Engineer: The target is XisI protein, from Chloroflexota. Both sequences are below.
Target: MDRIDDYVEVVRHAVADYANATTFQASTFFSQDDEHDIYSVIVVPDLPRPFPARVVVMARIVGENIVIDEDTTDRPLYEALLRRGIPREKIILAYAGEQPPASN
Starting design, an antibody Fv with chains H: and L: VH: EVQLVESGGGVVQPGGSLRLSCAASGFTFSGALMSWIRQAPGKGLEWVSGILTFFNVIYYRDSVKGRFTISRDNSRKTLYLQMNSLRAEDTAVYYCARFVEDKKTGTYNSYWGQGTTVTVSS VL: DIVMTQTPLSLPVTPGEPASISCRSNQDLLNSKGNTLLEWYLQKPGQSPRLLIYKVSNRYSGVPDRFSGSGAGTDFTLRISRVEAEDVGVYYCMQSLQVRLTFGQGTKVDIK

A model of the two together, with the target as the first chain:
Amino acid sequence: MDRIDDYVEVVRHAVADYANATTFQASTFFSQDDEHDIYSVIVVPDLPRPFPARVVVMARIVGENIVIDEDTTDRPLYEALLRRGIPREKIILAYAGEQPPASN
Amino acid sequence: EVQLVESGGGVVQPGGSLRLSCAASGFTFSGALMSWIRQAPGKGLEWVSGILTFFNVIYYRDSVKGRFTISRDNSRKTLYLQMNSLRAEDTAVYYCARFVEDKKTGTYNSYWGQGTTVTVSS
Amino acid sequence: DIVMTQTPLSLPVTPGEPASISCRSNQDLLNSKGNTLLEWYLQKPGQSPRLLIYKVSNRYSGVPDRFSGSGAGTDFTLRISRVEAEDVGVYYCMQSLQVRLTFGQGTKVDIK
């Protein structure tokens, strides 16, 4: 039946793990907006540089779906969600051009 | 264990093209500086090009800009170097290297492949 | 570009004796976290380079404690307290302050 709290915790933990990734001359931070179920990892350069901070991965829970808006990594977040029991049909790879199914 | 394996080297005439590949295996997930570093016979190490992965920012040494293109395929964990308009001065062993820093300990790691040889001669 | 200058370029050594290699940069190598991004690499004959020292003075895992790094500002030194036959090869200093990495010319360490 309803897995509301289970999906939130799964997504939060899966995204937060990306803040533990090693980097190069950069710092990563987990960021969340619990009110809107948005979870992300941001990377900030440690060097004076012309380029800005960037979103590494970002996921949102929208209705029954998990929308991944950004993934710059070579370890896709959606695979991490699959391993944690999230069905593939619930995952929308927005960064790759997938669109959510029409609302019912 | 992380391993980097270069391939795609060979002998080519001046003006020719080659595409180098660097396949990663045993890979621990990380944001990194991925670079191509070359070494001409009997010479020192020379950085050629790099990409800062989480930022997707790309840099080239001036002597290869416009001729070489670095790219990567995240799903295959593979780094590429497309080399066009090759010159005799590009003759070298080309290494793929991955540079990372462990946030918790501040420890730096670098991983290097065994190299692939590019020879540009008529 | 950040220029890295090594001296000497050739260093014949006697096993058991100390050895020292100097590296100078044309600017400091300090990042926003207060770390100085100077590394030392060894390339043994027929092998790829391997990391010895990072952030001036930190030995990489598995590197013997006879290797030590020091320095401040723009002047850096790699020391080998007692050279062993396995230490033969070319030593490079490298800056990683910029994505555009630059190396010293290399110091070839060889047995007399």
All interfaces here are computer models, and the binding effects are predicted by scoring those models, not measured. Numbering runs sequentially along each chain, and residues without a prefix belong to the target. The first mutant is H:p.Leu52Val/H:p.Phe54Trp/H:p.Val100Tyr. What do the old residues do?

Analyst: H:Leu52 and H:Phe54 sit in CDR-H2. The first packs against Phe24 and Phe51, the second against Ala21, Thr23, Thr28, Val43, Val56 and Thr73. H:Val100, in CDR-H3, rests on Thr22. The mutant is predicted to be neutral, so the starting design remains the incumbent. H:Val52 keeps Phe51 but loses Phe24, while H:Trp54 holds Thr23, Val43 and Val56 and adds Phe51. H:Tyr100 stays on Thr22. Likely, one large aromatic stands in for another at H:54, with small gains and losses cancelling.

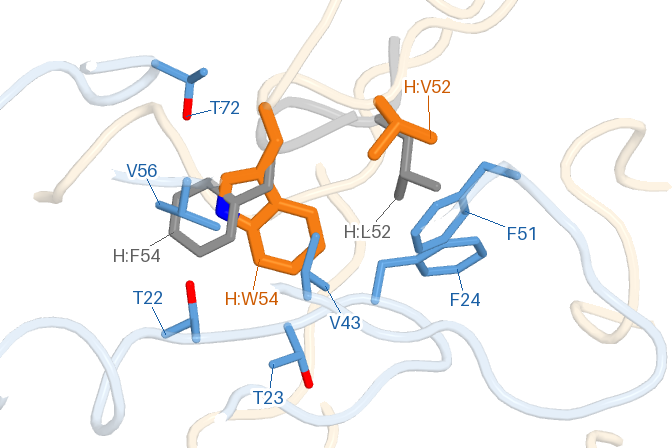
Close-up of H:p.Phe54Trp and H:p.Leu52Val, with the old side chains gray, the new ones orange and the target's residues blue, including Phe24, Val43 and Phe51. Only one of the repeated predictions is pictured each time, with dashes for its possible hydrogen bonds; the description keeps to bonds found in a majority of the models.

Engineer: Next is H:p.Thr53Tyr/H:p.Phe55Asn/L:p.Asn31Thr/L:p.Leu37Phe. What is at stake?

Analyst: Mostly H:Phe55, in CDR-H2. It packs against Ala26, Val43, Val44, Pro45 and Phe51, and its backbone hydrogen-bonds to Arg54. H:Thr53 has only slight contact with Thr72, and L:Asn31 with Gln25, Asp46 and Leu47. L:Leu37, in CDR-L1, packs on Gln25. This mutant ranks worse in the predictions, and the incumbent stays. H:Asn55 has no steady contact with the target, although H:Tyr53 reaches Val43 and L:Phe37 still covers Gln25. A probable reason is that small, polar asparagine suits this greasy patch poorly.

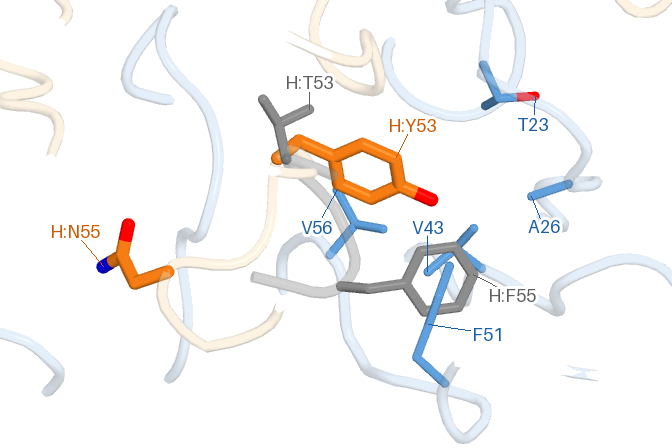
Close-up of H:p.Phe55Asn and H:p.Thr53Tyr near target residues Ala26, Val43 and Phe51.

Engineer: Now H:p.Gly31Lys/H:p.Tyr108Ile. Glycine has no side chain, so what does it contribute?

Analyst: Its backbone, in CDR-H1, hydrogen-bonds with the backbone of Thr22. H:Tyr108, in CDR-H3, hydrogen-bonds to Gln25. Predicted affinity is far lower for this mutant, so the incumbent is unchanged. The model gives no dependable placement for either new residue, so there are no new contacts to interpret. One inference is that a long, charged side chain is hard to fit where glycine sits close to the target, but the loss of H:Tyr108 may matter too.

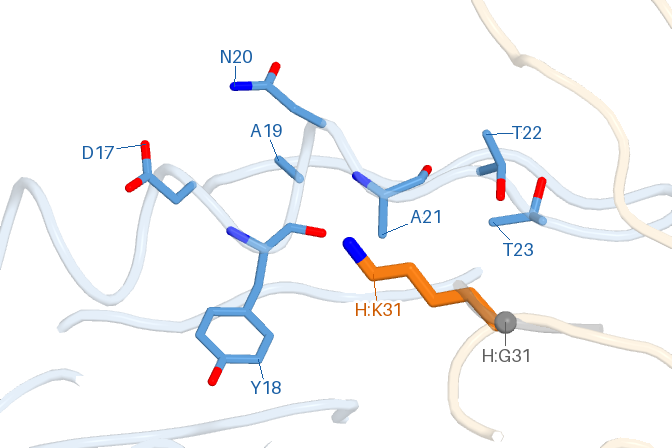
Close-up of H:p.Gly31Lys near target residues Ala21, Thr22 and Thr23.

Engineer: The same glycine changes again in H:p.Gly31Pro/H:p.Leu33Arg/H:p.Val57Ile. What do the other two touch?

Analyst: H:Leu33, in CDR-H1, packs on Phe24, and H:Val57, in CDR-H2, packs on Phe51. The combination is predicted to diminish binding, and the incumbent holds. H:Pro31 touches Thr22 but loses the backbone hydrogen bond. H:Arg33 still covers Phe24 and gains a hydrogen bond to Gln25, and H:Ile57 keeps Phe51. The whole pose shifts, and H:Phe54 leaves Thr23 and Thr28. Proline's lack of a backbone N–H may contribute, though the mutant cannot isolate it.

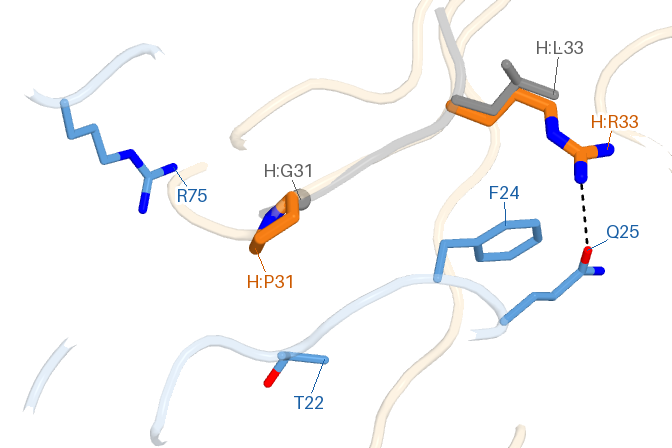
Close-up of H:p.Gly31Pro and H:p.Leu33Arg near target residues Thr22, Phe24 and Gln25.

Engineer: What about H:p.Phe54Tyr/H:p.Asn109Ala/L:p.Leu97Phe?

Analyst: H:Phe54 has the broad set of contacts described at the outset. H:Asn109, in CDR-H3, has no steady contact, and L:Leu97, in CDR-L3, packs on Leu47. This mutant is predicted to be beneficial and becomes the incumbent. Oddly, the edited residues touch less: H:Tyr54 keeps Val43 and Val56, H:Ala109 touches nothing steadily, and L:Phe97 only brushes Gln25. Nearby, H:Ser30 gains hydrogen bonds to Asp74. Those polar contacts may help, but the credit cannot be divided among the three substitutions.

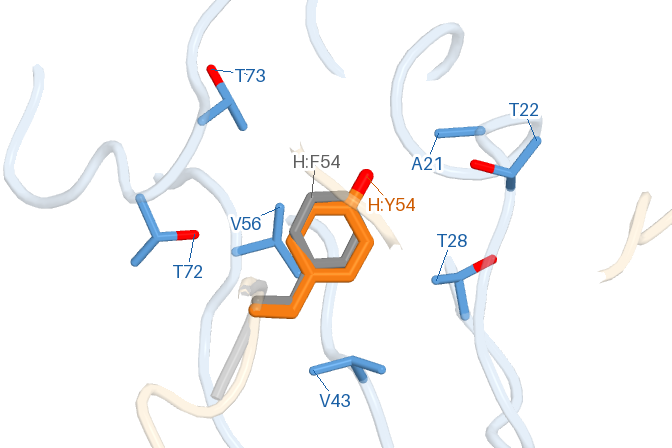
Close-up of H:p.Phe54Tyr near target residues Thr28, Val43 and Val56.

Engineer: On that new incumbent, consider L:p.Leu37Ala/L:p.Ser96Asp.

Analyst: L:Leu37 packs on Gln25, and L:Ser96, in CDR-L3, hydrogen-bonds to Gln25 through its backbone. The pair ranks worse in the predictions, leaving the incumbent in place. L:Asp96 keeps that backbone bond and packs on Phe24, but L:Ala37 has no steady contact. L:Lys33 also loses its hydrogen bond to Ser27. Alanine is probably too small to replace leucine's contact, although a cost from the new negative charge cannot be excluded.

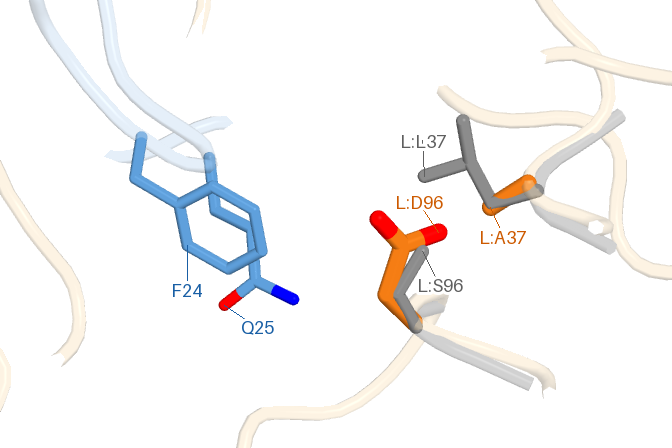
Close-up of L:p.Ser96Asp and L:p.Leu37Ala near target residues Phe24 and Gln25.

Engineer: And H:p.Phe29Met/L:p.Gln98Glu?

Analyst: H:Phe29, in CDR-H1, now contacts Asp74 through a backbone hydrogen bond. L:Gln98, in CDR-L3, has no steady contact. Together the substitutions are predicted to boost binding, and this mutant is the new incumbent. H:Met29 lies lightly against Thr22 and Asp74, and L:Glu98 against Gln25. H:Ser30 loses its hydrogen bonds to Asp74, while H:Gly31 regains its backbone pairing with Thr22 and H:Tyr54 adds Thr28 and Thr72. These mixed changes don't clearly explain the gain.

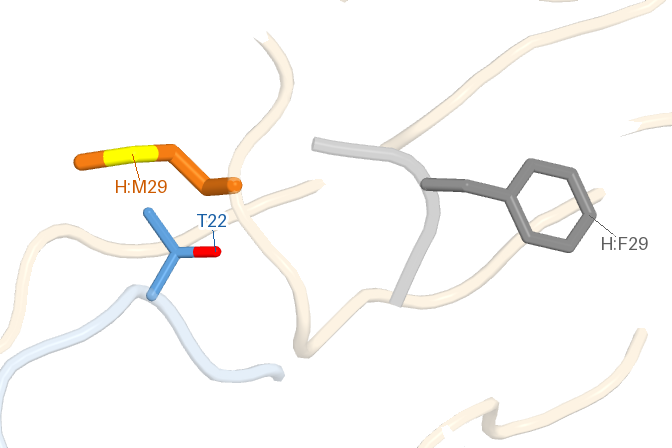
Close-up of H:p.Phe29Met near target residue Thr22.

Engineer: Next, H:p.Gly31Lys/H:p.Tyr59Phe/H:p.Phe99Leu/H:p.Tyr108Asp. What is being replaced?

Analyst: H:Gly31 makes backbone hydrogen bonds to Thr22, and H:Phe99, in CDR-H3, packs on Phe24. H:Tyr59 has slight contact with Phe51, as H:Tyr108 does with Gln25. The mutant is predicted to be strongly deleterious, so the incumbent carries on. None of the four new residues has a trustworthy position in the model. Lysine's bulk at H:31 is again a plausible cause, but four substitutions together prove nothing about one.

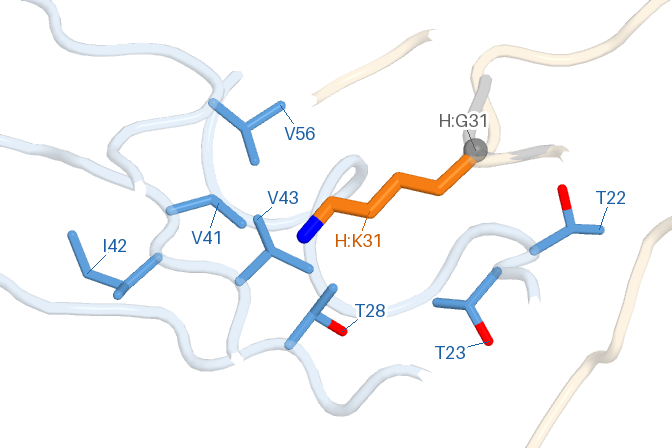
Close-up of H:p.Gly31Lys near target residues Thr22, Thr23 and Thr28.

Engineer: What does H:p.Leu52Phe/H:p.Arg98Asn/H:p.Tyr108His put at risk?

Analyst: H:Leu52's packing on Phe24 and Phe51, and a salt bridge from H:Arg98, in CDR-H3, to Asp74. H:Tyr108 touches Gln25 only lightly. Predicted binding falls sharply, and the incumbent is retained. H:Phe52 keeps Phe51 but trades Phe24 for Gln25. H:His108 packs on Phe24, while H:Asn98 makes no steady contact. Losing the charge pair with Asp74 likely hurts, since asparagine is neutral, but its share of the drop is unknown.

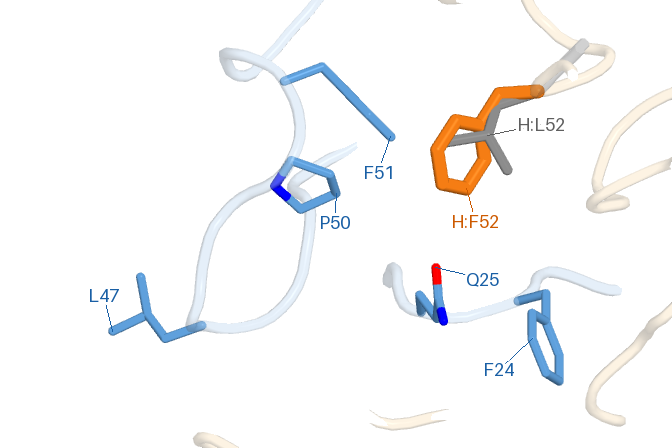
Close-up of H:p.Leu52Phe near target residues Phe24, Gln25 and Phe51.

Engineer: Then H:p.Leu52Pro/H:p.Phe55Ile/H:p.Asn56Ser/H:p.Tyr108Glu?

Analyst: H:Leu52 and H:Phe55 still have their original packing. H:Asn56, in CDR-H2, lightly meets Arg54, and H:Tyr108 lightly meets Gln25. This mutant's predicted affinity is lower, and the incumbent stays. H:Pro52 retains only Phe51. H:Ile55 keeps Phe51 and adds Arg54, but gives up Ala26, Val43, Val44 and Pro45. H:Ser56 hydrogen-bonds to Arg54, and H:Glu108 packs on Phe24. The pose also shifts. Isoleucine, smaller than phenylalanine, probably covers too little of the patch.

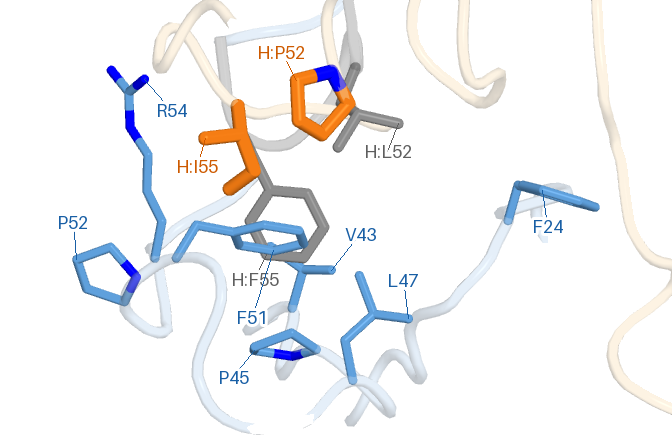
Close-up of H:p.Phe55Ile and H:p.Leu52Pro near target residues Val43, Pro45, Phe51 and Arg54.

Engineer: Two neighbours change in H:p.Ser30Lys/H:p.Gly31Arg. Could added positive charge use Asp74?

Analyst: H:Ser30 already lies lightly against Ala21, Thr22, Asp74 and Arg75, and H:Gly31 has its backbone bonds to Thr22. The predictions place this mutant far below the incumbent, which remains. No reliable contacts emerge for H:Lys30 or H:Arg31, so a favourable pairing with Asp74 is not seen. Two bulky, charged side chains probably crowd this close contact, though the pair cannot be separated.

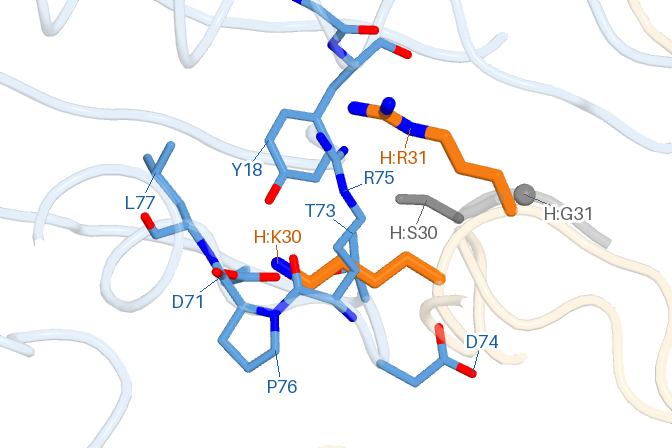
Close-up of H:p.Gly31Arg and H:p.Ser30Lys near target residues Tyr18, Asp74 and Arg75.

Engineer: How about H:p.Leu33Arg/H:p.Glu101Leu/L:p.Leu101Tyr?

Analyst: H:Leu33 packs on Phe24. H:Glu101, in CDR-H3, pairs backbone to backbone with Thr23, and L:Leu101, in CDR-L3, slightly touches Phe24. The mutant is predicted to diminish binding severely, and the incumbent is kept. The interface is not modelled with confidence, so the contacts can't say why. Arginine's charge may suit the greasy setting around H:33 poorly, but all three substitutions remain suspects.

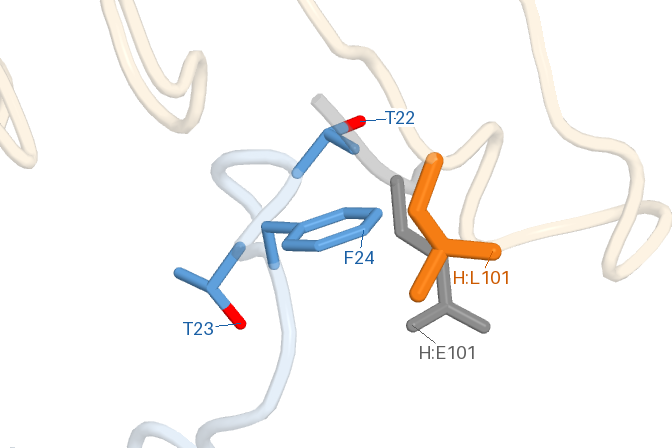
Close-up of H:p.Glu101Leu near target residues Thr22, Thr23 and Phe24.

Engineer: H:p.Leu33Val/H:p.Phe55Arg/L:p.Ser96Thr returns to three familiar positions. What do they hold now?

Analyst: H:Leu33 holds Phe24, and H:Phe55 the patch from Ala26 to Phe51 plus its backbone bond to Arg54. L:Ser96 packs on Phe24 and bonds to Gln25 through its backbone. This one ranks far worse in the predictions, so the incumbent survives. None of the replacements settles into a credible pose. At H:55, arginine likely swaps greasy packing for a positive charge near the target's own Arg54, though the other substitutions may add to the loss.

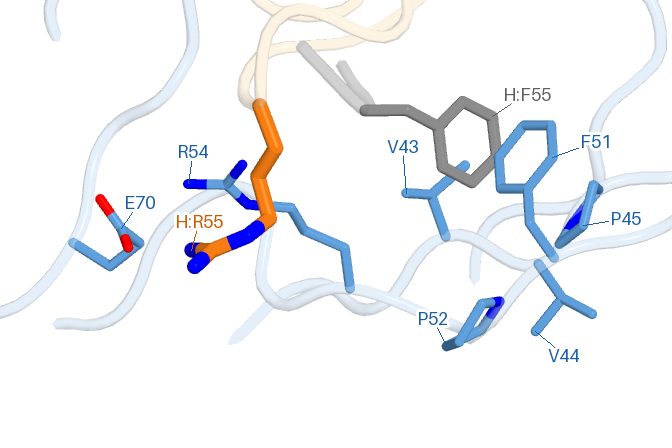
Close-up of H:p.Phe55Arg near target residues Val43, Pro45, Phe51 and Arg54.

Engineer: Consider H:p.Tyr54Asn/H:p.Asn56Asp/H:p.Ile58Ser/H:p.Tyr108Thr.

Analyst: H:Tyr54 packs on Thr28, Val43, Val56 and Thr73, with hydrogen bonds to Tyr18 and Thr72. H:Asn56 lightly touches Arg54, H:Tyr108 lightly touches Gln25, and H:Ile58 has no steady contact. The mutant is predicted to be beneficial and takes over as the incumbent. H:Asn54 keeps only Val43 but gains a backbone hydrogen bond to Arg54. H:Asp56 forms a salt bridge with Arg54, while H:Ser58 and H:Thr108 make no steady contact. That pairing of opposite charges is a likely contributor, not a proven sole cause.

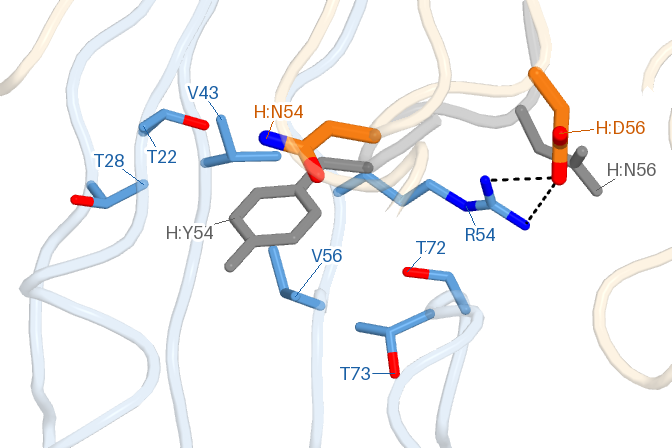
Close-up of H:p.Tyr54Asn and H:p.Asn56Asp near target residues Val43, Arg54 and Thr72.

Engineer: And H:p.Asn54Ala/H:p.Phe99Met/H:p.Lys103Phe/L:p.Leu37Gly?

Analyst: H:Asn54 packs on Val43 and bonds to Arg54 through its backbone. H:Phe99 packs on Phe24, and L:Leu37 on Gln25. H:Lys103, in CDR-H3, hydrogen-bonds to Thr28 and to the backbone of Ala19. Predicted affinity is much lower, and the incumbent stands. H:Ala54 keeps Val43 and H:Met99 keeps Phe24, but H:Phe103 packs on Ser27 instead, and L:Gly37 touches nothing steadily. Phenylalanine cannot replace lysine's side-chain hydrogen bonds, a likely part of the loss.

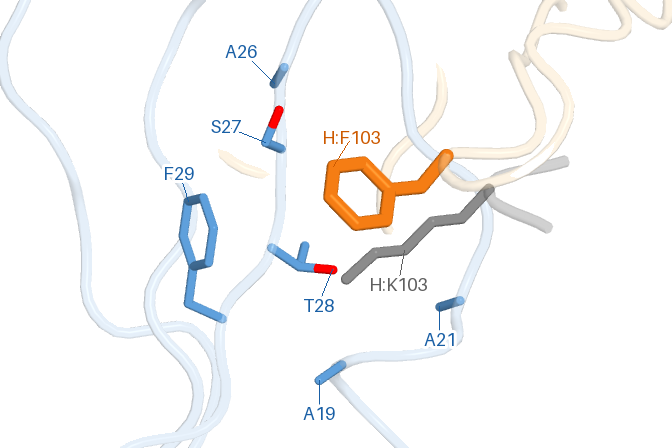
Close-up of H:p.Lys103Phe near target residues Ala19, Ser27 and Thr28.

Engineer: So which design finishes best, and what does this target want?

Analyst: The best is the mutant that brings in H:Asp56, built on the two earlier gains. It is predicted to bind far better than the starting design, with a confidently modelled interface.
Final design: VH: EVQLVESGGGVVQPGGSLRLSCAASGFTMSGALMSWIRQAPGKGLEWVSGILTNFDVSYYRDSVKGRFTISRDNSRKTLYLQMNSLRAEDTAVYYCARFVEDKKTGTTASYWGQGTTVTVSS VL: DIVMTQTPLSLPVTPGEPASISCRSNQDLLNSKGNTLLEWYLQKPGQSPRLLIYKVSNRYSGVPDRFSGSGAGTDFTLRISRVEAEDVGVYYCMQSFEVRLTFGQGTKVDIK

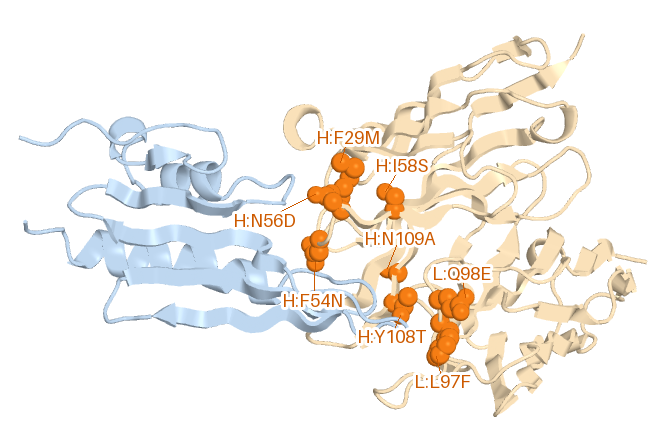
The whole final complex, with the target pale blue, the binder pale orange and the side chains that differ from the start shown as orange spheres.

Engineer: Which lessons carry over?

Analyst: The predictions favor a large aromatic at H:55, filling the patch of Ala26, Val43, Val44, Pro45 and Phe51. Asparagine, isoleucine and arginine there all come in losing mutants. Beside it, an acid at H:56 can pair with Arg54.

Around Phe24, they favor keeping leucine at H:33 and H:52 and phenylalanine at H:99. No replacement there appears in a winning mutant, although the one with valine at H:52 is neutral. H:31 is best left as glycine: lysine, arginine and proline all accompany losses. Keep lysine at H:103 for its hydrogen bonds near Thr28, and leucine at L:37 against Gln25.

H:54 is more tolerant, since tyrosine and then asparagine arrive in winning mutants. Avoid bulk or charge at H:31, and polar or positive side chains at H:55. Most of these lessons come from combined substitutions, so they are leanings to test one at a time, not settled rules.